# Side-chain replacements in a nanobody against an ImmA/IrrE family metallo-endopeptidase

The target is an ImmA/IrrE family metallo-endopeptidase from Agathobaculum desmolans.

Target sequence: MQKISKKPLPSAIEQIRLDLKSGSADYASAVERLLAECSVPAVPGVTPVVAIAERLGFGVYSANFKNADAVCTMCDAFSPVKPFNQRRVIVVNANEQAIGKQLAIAHELGHFMLHCSDTHEFYERLPKELHSGRRSQQEDEANRFATELLMPKRAVRVALEDLQFSLMSVKACFLSKTFLVSEKMALKRLEEIENL

Starting nanobody, numbered sequentially along the chain: QVQLVESGGGLVQAGGSLRLSCAASGFTFEGKIVGWYRQAPGKEREFVAAINLTSGISYYADSVKGRFTISRDNAKNTVYLQMNSLKPEDTAVYYCAVMDEDSYSDDDDDTYWGQGTQVTVSS

Predicted starting complex, target first:
């Protein structure tokens, strides 16, 4: 079987990854640059995480994992991974709800942008529940990237233009539905953006 | 030898259904994955669905999830691909393949392919 080669990443995307790893770009600005490279407009809506993953060379698949075992897996491997024949693979548990699938994929894209390199393979298995003793800095960084990706600052500000005098709970509910994220995550994001 | 014979292809109208069969012999189920792949004219062969014959875990490409179902019948030593809600873009030659479940595939000798069966979906 002939090896399947992925299209090389655009140099602009590689520069975003370098800037993130060096600390010379914050996550919000890096996400804005990534979305621009993927032709995703700065408007309210569900971030097209599958399309973005595909633009980055990922195959995105689903499987009927046991929910207790994993929400999602990701790899960035040197050789094509069976059965997919792709070096970059995200597999999402078919039983996850849409909100959970969005977060899982965004989280794995965070790992790709922050923690993967051409010199090492990367493998992750994202469990359904994290215990406090298993949280790591890399997981925190991936989650922060995912928050920025799913609720980009400019898109959130546009979504809230007609709600500026509404209660925080109303704003959070609206963001949750608009961006397809949990109300808890939307509230936390709203608090972050309004304190800037 | 491993032998894989696909059947069930044909011409169908958009919105219709087909069931592909892959009759397999010459391997043990433990440690094996059976997959379906497709290749449209002028395009690369792409993954469609797979089933791990030990665990029963099935995998699907995003473009076919909810429409296609992979299954097996141990009594007939056959793997099926039920294809519902077919679209013209599903038109391709469909191949069955068997492989070890180990994650590394840099050796073509690990994967055995059938000859393929044509599926054509008219608009």
């Amino acid at each position: 079987m002939q090896k399947i080669s992925k299209k090389p990443l655009p140099s602009a995307i590689e520069q975003i990854r370098l800037d993130l790893k060096s600390g010379s770009a914050d996550y919000a600005s890096a996400v804005e640059r990534l979305l621009a490279e993927c032709s995703v407009p700065a408007v309210p809506g569900v971030t097209p995480v599958v399309a973005i993953a595909e633009r980055l060379g990922f195959g995105v698949y689903s499987a009927n994992f046991k929910n207790a075992d994993a929400v999602c897996t990701m790899c960035d491997a040197f050789s094509p991974v069976k059965p997919f024949n792709q070096r970059r693979v995200i597999v999402v548990n078919a039983n996850e709800q849409a909100i959970g699938k969005q977060l899982a994929i965004a989280h794995e894209l965070g790992h790709f942008m922050l923690h993967c390199s051409d010199t090492h393979e990367f493998y992750e298995r994202l469990p359904k529940e994290l215990h406090s003793g298993r949280r790591s800095q890399q997981e925190d960084e991936a989650n922060r990237f995912a928050t920025e990706l799913l609720m980009p600052k400019r898109a959130v500000r546009v979504a809230l233009e007609d709600l500026q005098f509404s209660l925080m709970s109303v704003k959070a509910c609206f963001l949750s539905k608009t961006f397809l994220v949990s109300e808890k995550m939307a509230l936390k994001r709203l608090e972050e953006i309004e304190n800037l | 030898q491993v032998q894989l014979v696909e059947s069930g292809g044909g011409l169908v109208q958009a919105g219709g259904s087909l069931r592909l069969s892959c009759a397999a012999s010459g391997f043990t189920f433990e440690g094996k994955i059976v997959g379906w792949y497709r290749q449209a004219p002028g395009k690369e062969r792409e993954f469609v669905a797979a089933i791990n014959l030990t665990s029963g875990i099935s995998y699907y490409a995003d473009s076919v999830k909810g429409r296609f179902t992979i299954s097996r019948d141990n009594a007939k030593n056959t793997v099926y691909l039920q294809m519902n809600s077919l679209k013209p873009e599903d038109t391709a030659v469909y191949y069955c393949a068997v492989m070890d479940e180990d994650s590394y595939s840099d050796d073509d000798d690990d994967t055995y392919w059938g000859q393929g069966t044509q599926v054509t979906v008219s608009s």

All structures and outcomes described here are computed predictions, and none comes from an experiment.

## Trial 1: Ile57Phe and Asp110Arg

The binder's Ile57, in CDR2, grazes target residues Ala63, Asn64 and Phe65, while Asp110, in CDR3, forms a salt bridge with target Lys82. Against the target, the Ile57Phe/Asp110Arg variant is predicted to perform far worse than the parent sequence, here the starting nanobody.

No reliable pose emerges. Arginine may be repelled by the lysine, or the phenyl ring may fit poorly. Neither replacement is kept.

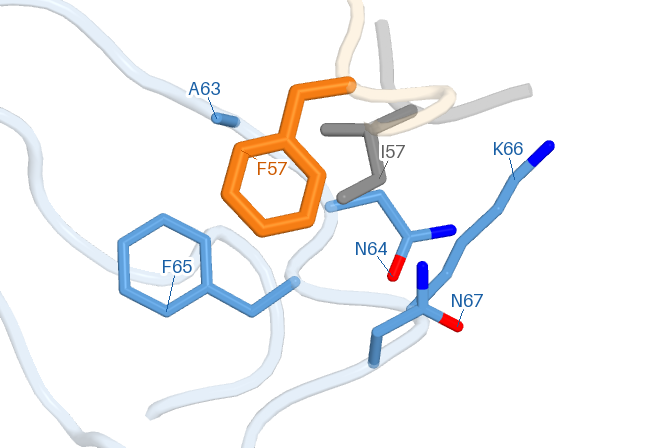
Ile57Phe near target residues Ala63 to Asn67, with the old side chain in gray, the new one in orange and the target in blue. Here and below, any dashes link polar atoms that lie close in one sampled model; some don't hold up in repeat predictions, and the text doesn't count them.

## Trial 2: Ser58Gln, Met99Tyr and Ser105Val

In CDR2, Ser58 hydrogen-bonds through its backbone to target Asn64. In CDR3, Met99 rests against target Lys82 and Pro83, and Ser105 bonds to the backbone of target Pro80. Once these replacements are made, the binder is expected to grip more loosely than the parent sequence, which stays.

Gln58 and Tyr99 preserve the old contacts, but Val105 loses its hydrogen bond and binder Ile33 leaves target Pro83. These losses may account for the decline.

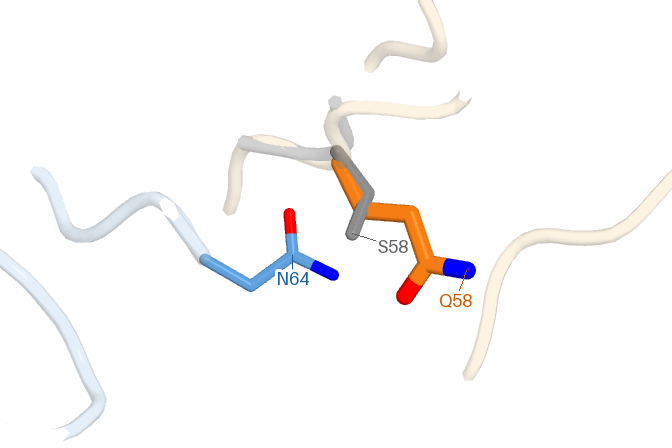
Ser58Gln beside target Asn64.

## Trial 3: Asp100Asn, Ser103Thr and Asp110Thr

All three CDR3 residues lie near target Lys82: Asp100 and Ser103 brush it, and Asp110 pairs with its charge. The predicted outcome is no real change in binding, and the parent sequence is retained.

Asn100 and Thr103 remain marginal, and Thr110 has no lasting contact. The salt bridge therefore seems dispensable, so its loss alone is unlikely to explain trial 1.

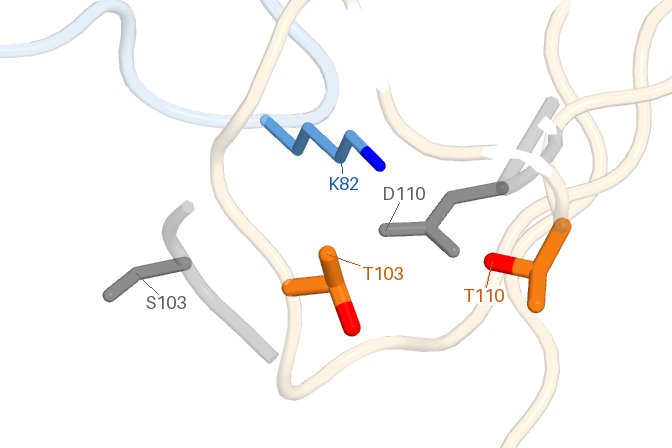
Ser103Thr and Asp110Thr near target Lys82, with the old binder superimposed on the new pose.

## Trial 4: Ile33Pro, Ile57Val and Tyr59Ser

Ile33, in CDR1, sits against target Pro83. In CDR2, Ile57 makes only glancing contacts, while Tyr59 lies against target Ala63 and Phe84. One would expect this variant to bind more weakly than the parent sequence, and it is set aside.

The binder adopts a different pose, with Pro33 against target Pro83 and Phe84, and with Val57 and Ser59 disengaged. Removing the tyrosine ring plausibly takes away a support for the original orientation.

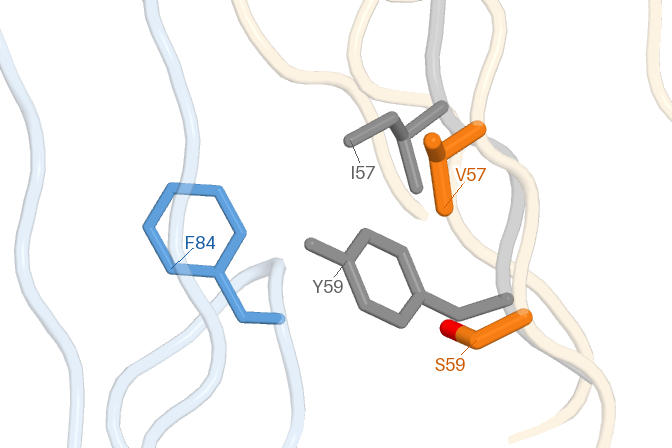
Tyr59Ser and Ile57Val with target Phe84, the old binder overlaid on the new pose.

## Trial 5: Tyr59Val and Asp106Glu

Valine replaces the binder ring that covers target Ala63 and Phe84, and glutamate lengthens Asp106, a CDR3 residue that skims target Ser79. Carrying both, the nanobody is predicted to be a much weaker binder than the parent sequence, which stands.

The complex cannot be modelled with confidence. A short, branched valine probably cannot span the nonpolar surface that tyrosine covers, although the glutamate may contribute.

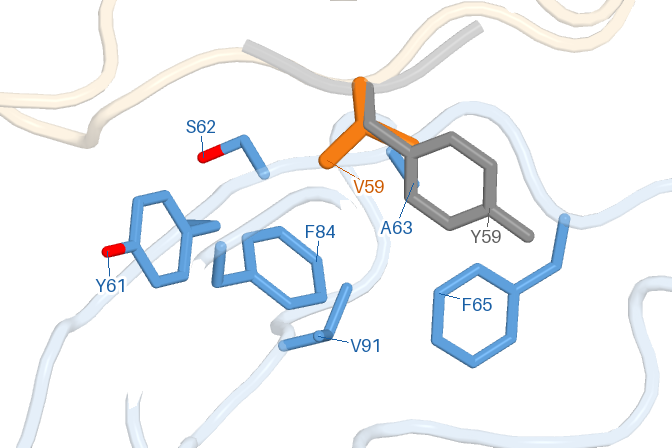
Tyr59Val among target Tyr61, Ala63, Phe84 and Val91.

## Trial 6: Met99Trp, Asp108Tyr and Thr111Tyr

Three aromatic side chains enter CDR3. Originally, Met99 leans on target Lys82 and Pro83, Thr111 just reaches that lysine, and Asp108 has no steady partner. Against the target, the variant is computed to perform far worse than the parent sequence and is discarded.

Without a dependable pose, the cause is uncertain. The large rings may crowd the target loop or reshape CDR3.

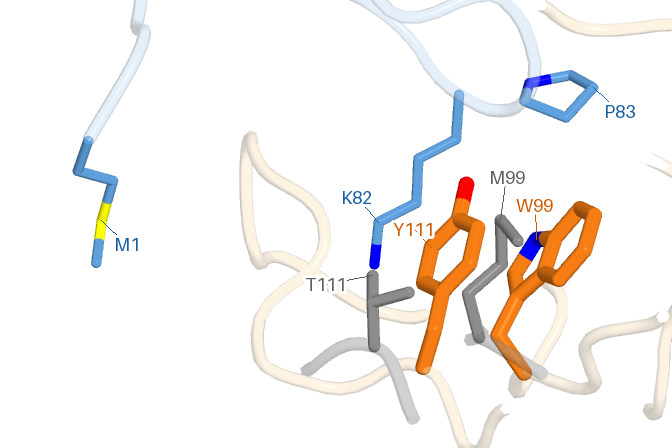
Met99Trp and Thr111Tyr near target Met1, Lys82 and Pro83.

## Trial 7: Ser58Arg and Tyr59Pro

These CDR2 neighbours supply backbone hydrogen bonds to target Asn64 and packing against target Ala63 and Phe84, respectively. Once both are replaced, the binder is predicted to hold the target far more loosely than the parent sequence, so neither replacement is adopted.

No trustworthy pose results. Proline removes the aromatic ring and restricts the backbone, which may disrupt pairing with the target strand.

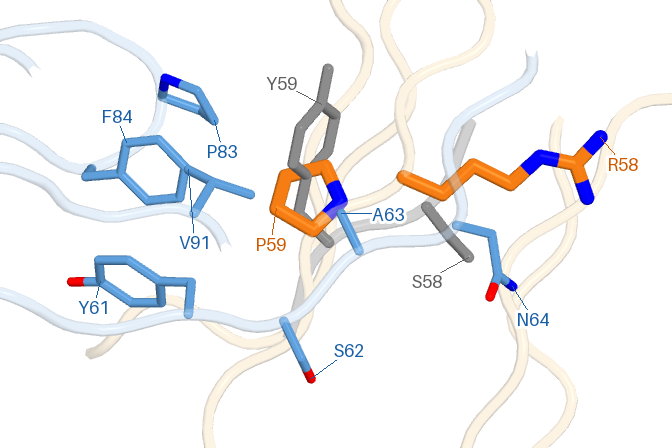
Tyr59Pro and Ser58Arg beside target Tyr61 to Asn64, Pro83 and Phe84.

## Trial 8: Ala50Gly, Ser58Ile and Ser105Ala

Ala50, in CDR2, touches target Pro83, while binder Ser58 and Ser105 hydrogen-bond to target Asn64 and Pro80, respectively. The outcome is a predicted gain in binding, and this variant becomes the parent sequence.

Gly50 loses its contact and Ala105 only brushes the target, but Ile58 keeps the backbone bonds. In the framework, Asp62 now meets target Val60 and forms a salt bridge with target Lys101. Binder Lys65 no longer sits close to that like charge and rests on target Ser62. Isoleucine's preference for extended backbones, or the room left by glycine, may help the framework settle.

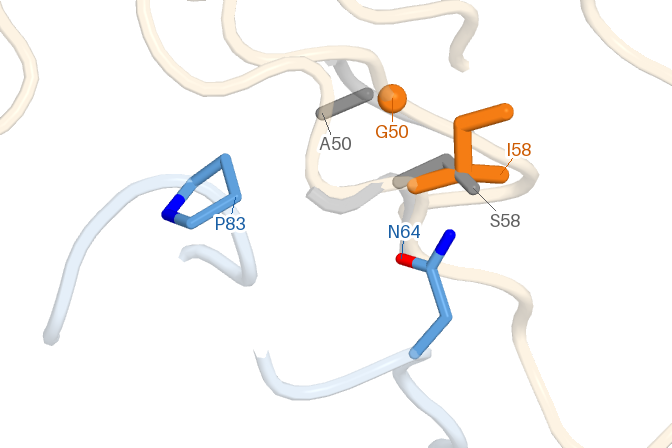
Ser58Ile and Ala50Gly with target Asn64 and Pro83.

## Trial 9: Ile57Phe, Tyr104Asp and Thr111Ser

In the new parent sequence, Ile57 lies against target Lys66. In CDR3, Tyr104 grazes target Lys82 and Thr111 hydrogen-bonds to it. One would expect the variant to bind more weakly than the parent sequence, and it is dropped.

Phe57 adds packing with target Phe65, but binder Ile58 loses a bond to target Asn64. Asp104 disengages and Ser111 loses its hydrogen bond. The added packing apparently cannot repay these losses.

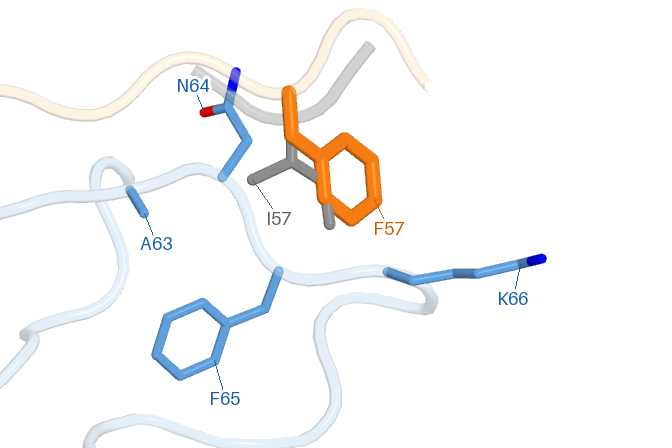
Ile57Phe beside target Ala63 to Lys66.

## Trial 10: Ser55Asp and Ser103Gly

Ser55, in CDR2, lightly touches target Lys66, as CDR3's Ser103 does target Lys82. Carrying both replacements, the nanobody is predicted to be a stronger binder than the parent sequence, and both are carried forward.

Asp55 hydrogen-bonds through its backbone to target Lys66. Gly103 remains peripheral, but its neighbour Tyr104 gains packing with target Val81 and a hydrogen bond to target Tyr123. Glycine may let CDR3 bend closer, and a negative charge may suit the lysine's surroundings, although no salt bridge appears.

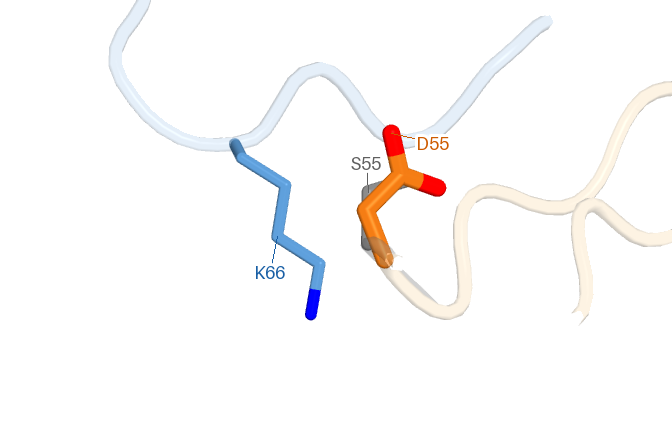
Ser55Asp beside target Lys66.

## Trial 11: Tyr59Trp, Gly103Thr and Asp109Ser

Binder Tyr59 covers target Ala63 and Phe84. In CDR3, Gly103 skims target Lys82 and Asp109 has no stable contact. Against the target, the variant is predicted to perform worse than the parent sequence, which is kept.

Trp59 retains the packing and also reaches target Pro83, while Thr103 and Ser109 add nothing. The contacts do not explain the decline, though a bulkier ring or a stiffer loop could be responsible.

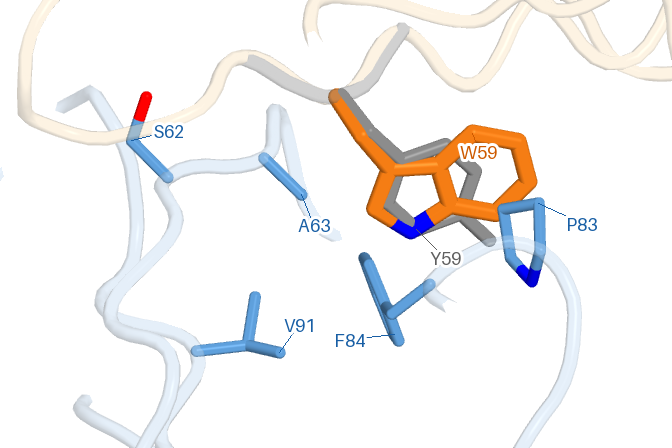
Tyr59Trp among target Ala63, Pro83 and Phe84.

## Trial 12: Ile58His, Tyr59Ile and Asp102Arg

Binder Ile58 pairs with target Asn64, Tyr59 spans target Ala63 and Phe84, and CDR3's Asp102 brushes target Lys82. Once all three are replaced, the modelled grip is far looser than that of the parent sequence, and the variant is rejected.

His58 maintains the backbone bonds, but Ile59 keeps only the contact with target Phe84. Reduced packing may combine with repulsion between binder Arg102 and the nearby target lysine.

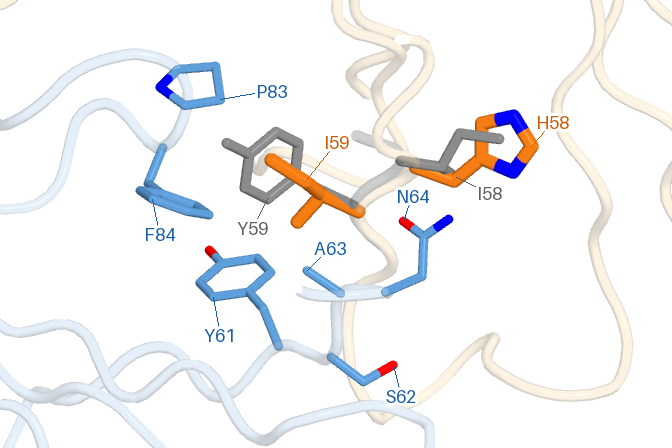
Tyr59Ile and Ile58His near target Ala63, Asn64 and Phe84.

## Trial 13: Asp55Gly and Asp100Pro

The backbone of binder Asp55 bonds to target Lys66, while binder Asp100 sits at the edge of target Lys82. The computed outcome is a loss of binding, so both aspartates stay.

Gly55 loses the bond, and binder Lys65 loses another to the backbone of target Ala94. A new bond from binder Tyr104 to target Glu121 seems not to compensate. Removing negative charge near two lysines may also matter.

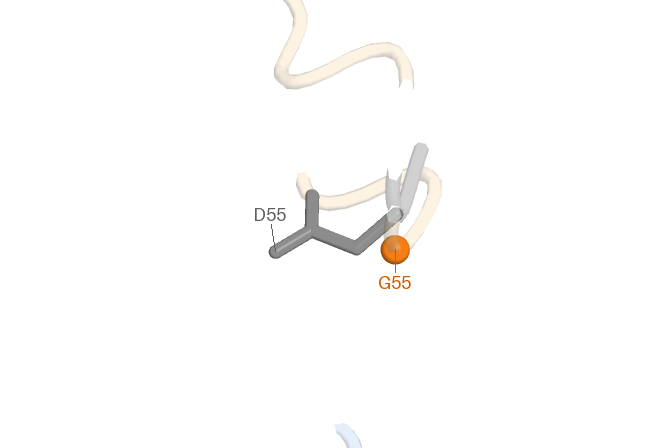
Asp55Gly, with no target residue close enough to be drawn.

## Trial 14: Ile58Val, Tyr59Thr and Ala105Pro

Binder Ile58 and Ala105 currently pair backbone to backbone with target Asn64 and Pro80, and Tyr59 rests on target Ala63 and Phe84. One would expect this variant to bind far more weakly than the parent sequence, which remains in place.

The pose shifts. Thr59 retains its partners and Pro105 meets target Ser79, but both backbone pairings disappear, as do contacts with target Lys101, Ala94 and Val81. Proline's missing amide hydrogen and the smaller CDR2 side chains may together unseat the binder.

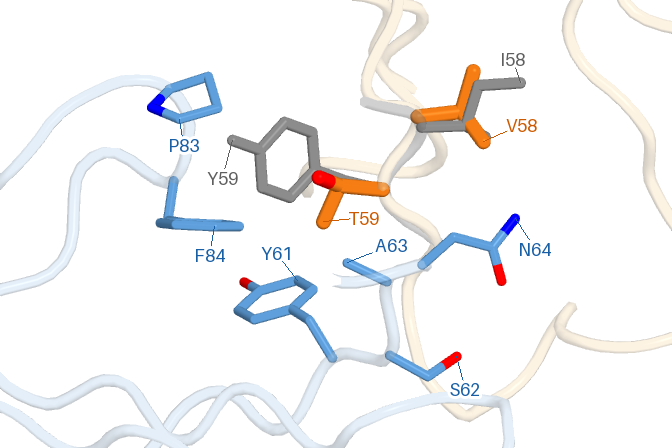
Tyr59Thr and Ile58Val near target Ser62, Ala63, Asn64 and Phe84.

## Trial 15: Gly103Asp and Ala105Asp

Two aspartates enter CDR3, where Gly103 grazes target Lys82 and Ala105 pairs with target Pro80. Carrying them, the binder is predicted to be about as strong as the parent sequence, which is retained.

Asp103 forms a salt bridge with target Lys82, but Asp105 disengages and binder Tyr104 releases target Val81 and Tyr123. The gain and losses appear to cancel.

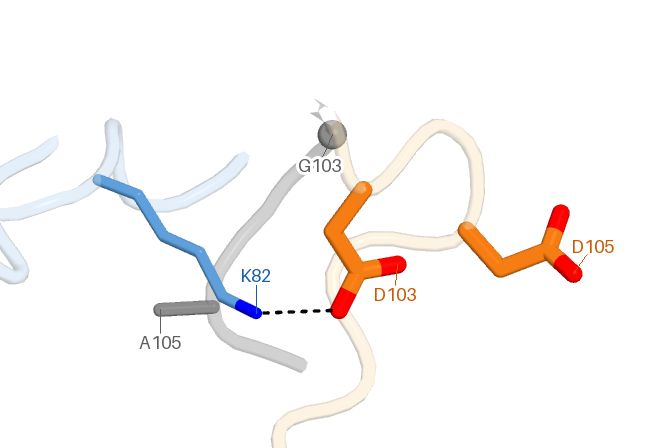
Ala105Asp and Gly103Asp with target Lys82, the old binder superimposed on the new pose.

## Trial 16: Ile58Thr and Tyr104Pro

Binder Ile58 bonds to target Asn64, while Tyr104 lies against target Ser79 and Val81 and bonds to target Tyr123. Against the target, the variant is predicted to perform on par with the parent sequence and is not carried forward.

Thr58 keeps the backbone pairing and adds a side-chain bond to target Asn64, whereas Pro104 only skims target Lys82. Either the tyrosine contributes little, or the new bond offsets its removal.

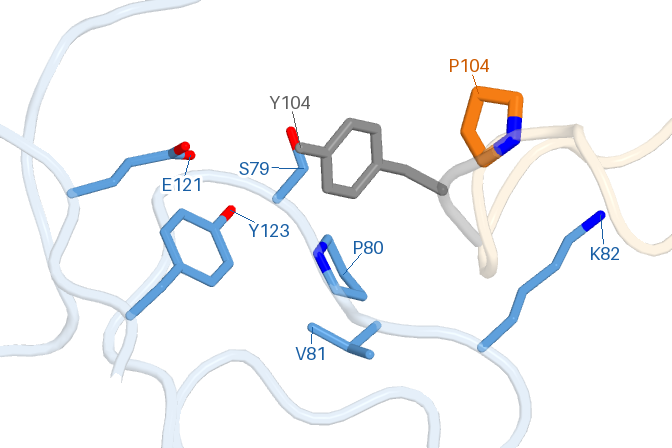
Tyr104Pro near target Ser79, Val81, Lys82 and Tyr123.

## Trial 17: Tyr104Thr and Asp106Phe

Binder Tyr104 contacts target Ser79, Val81 and Tyr123, whereas binder Asp106 has no steady partner. Once these replacements are made, the binder is predicted to grip more tightly than the parent sequence, and both are kept.

Thr104 and Phe106 pair backbone to backbone with target Lys82 and Pro80, respectively, and the backbone of binder Asp102 also bonds to that lysine. Phe106 nestles against target Pro80, Val81, Lys82 and Asn85. The ring probably anchors CDR3 where its backbone can follow the target loop, although neither replacement is tested alone.

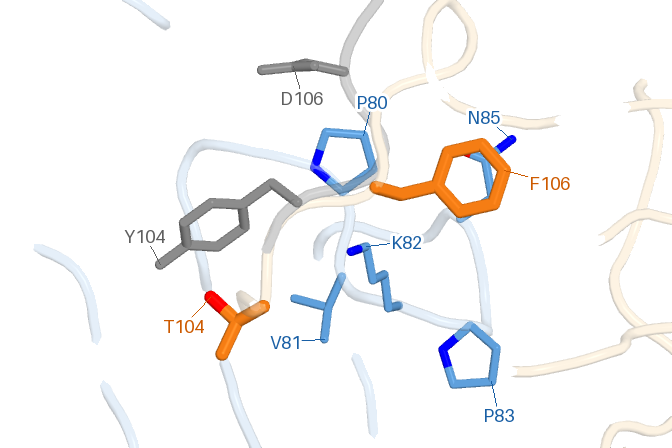
Tyr104Thr and Asp106Phe along target Pro80 to Pro83 and Asn85, with the old binder overlaid on the new pose.

## The combined replacements

The best design comes from trial 17 and carries Ala50Gly, Ser55Asp, Ser58Ile, Ser103Gly, Tyr104Thr, Ser105Ala and Asp106Phe. It is predicted to bind far better than the starting nanobody, with a confidently modelled interface.

Final sequence: QVQLVESGGGLVQAGGSLRLSCAASGFTFEGKIVGWYRQAPGKEREFVAGINLTDGIIYYADSVKGRFTISRDNAKNTVYLQMNSLKPEDTAVYYCAVMDEDGTAFDDDDTYWGQGTQVTVSS

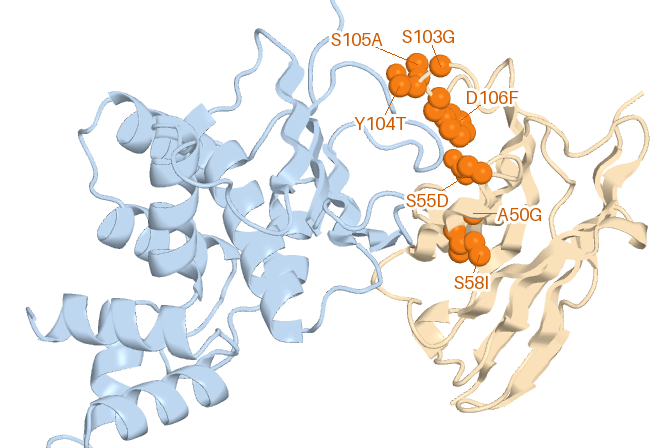
The final complex, with the target in pale blue, the binder in pale orange and the replaced side chains as orange spheres.

## What the predictions favor

The predictions favor a binder that runs alongside target Val60 to Asn64, making backbone hydrogen bonds from its own Ile58, Tyr60 and Asp62. Isoleucine suits position 58, and threonine appears tolerated. Binder Phe47 and Tyr59 supply aromatic cover for target Pro83 and Phe84, and binder Tyr37 bonds to that proline's backbone. Tyr59 is best preserved: every variant replacing it fares worse, although each carries other replacements too.

At the target loop from Pro80 to Asn85, the favored CDR3 combines Met99, small residues at 103 to 105 and a phenyl ring at 106. Backbone pairing and packing seem to matter more there than a salt bridge to target Lys82. Elsewhere, acidic side chains at binder positions 55 and 62 suit target Lys66 and Lys101.

With the caution due to replacements tested in groups, the predictions argue against arginine near target Lys82, aromatic bulk at binder positions 57 and 99, and changes that break the backbone pairing with target Asn64.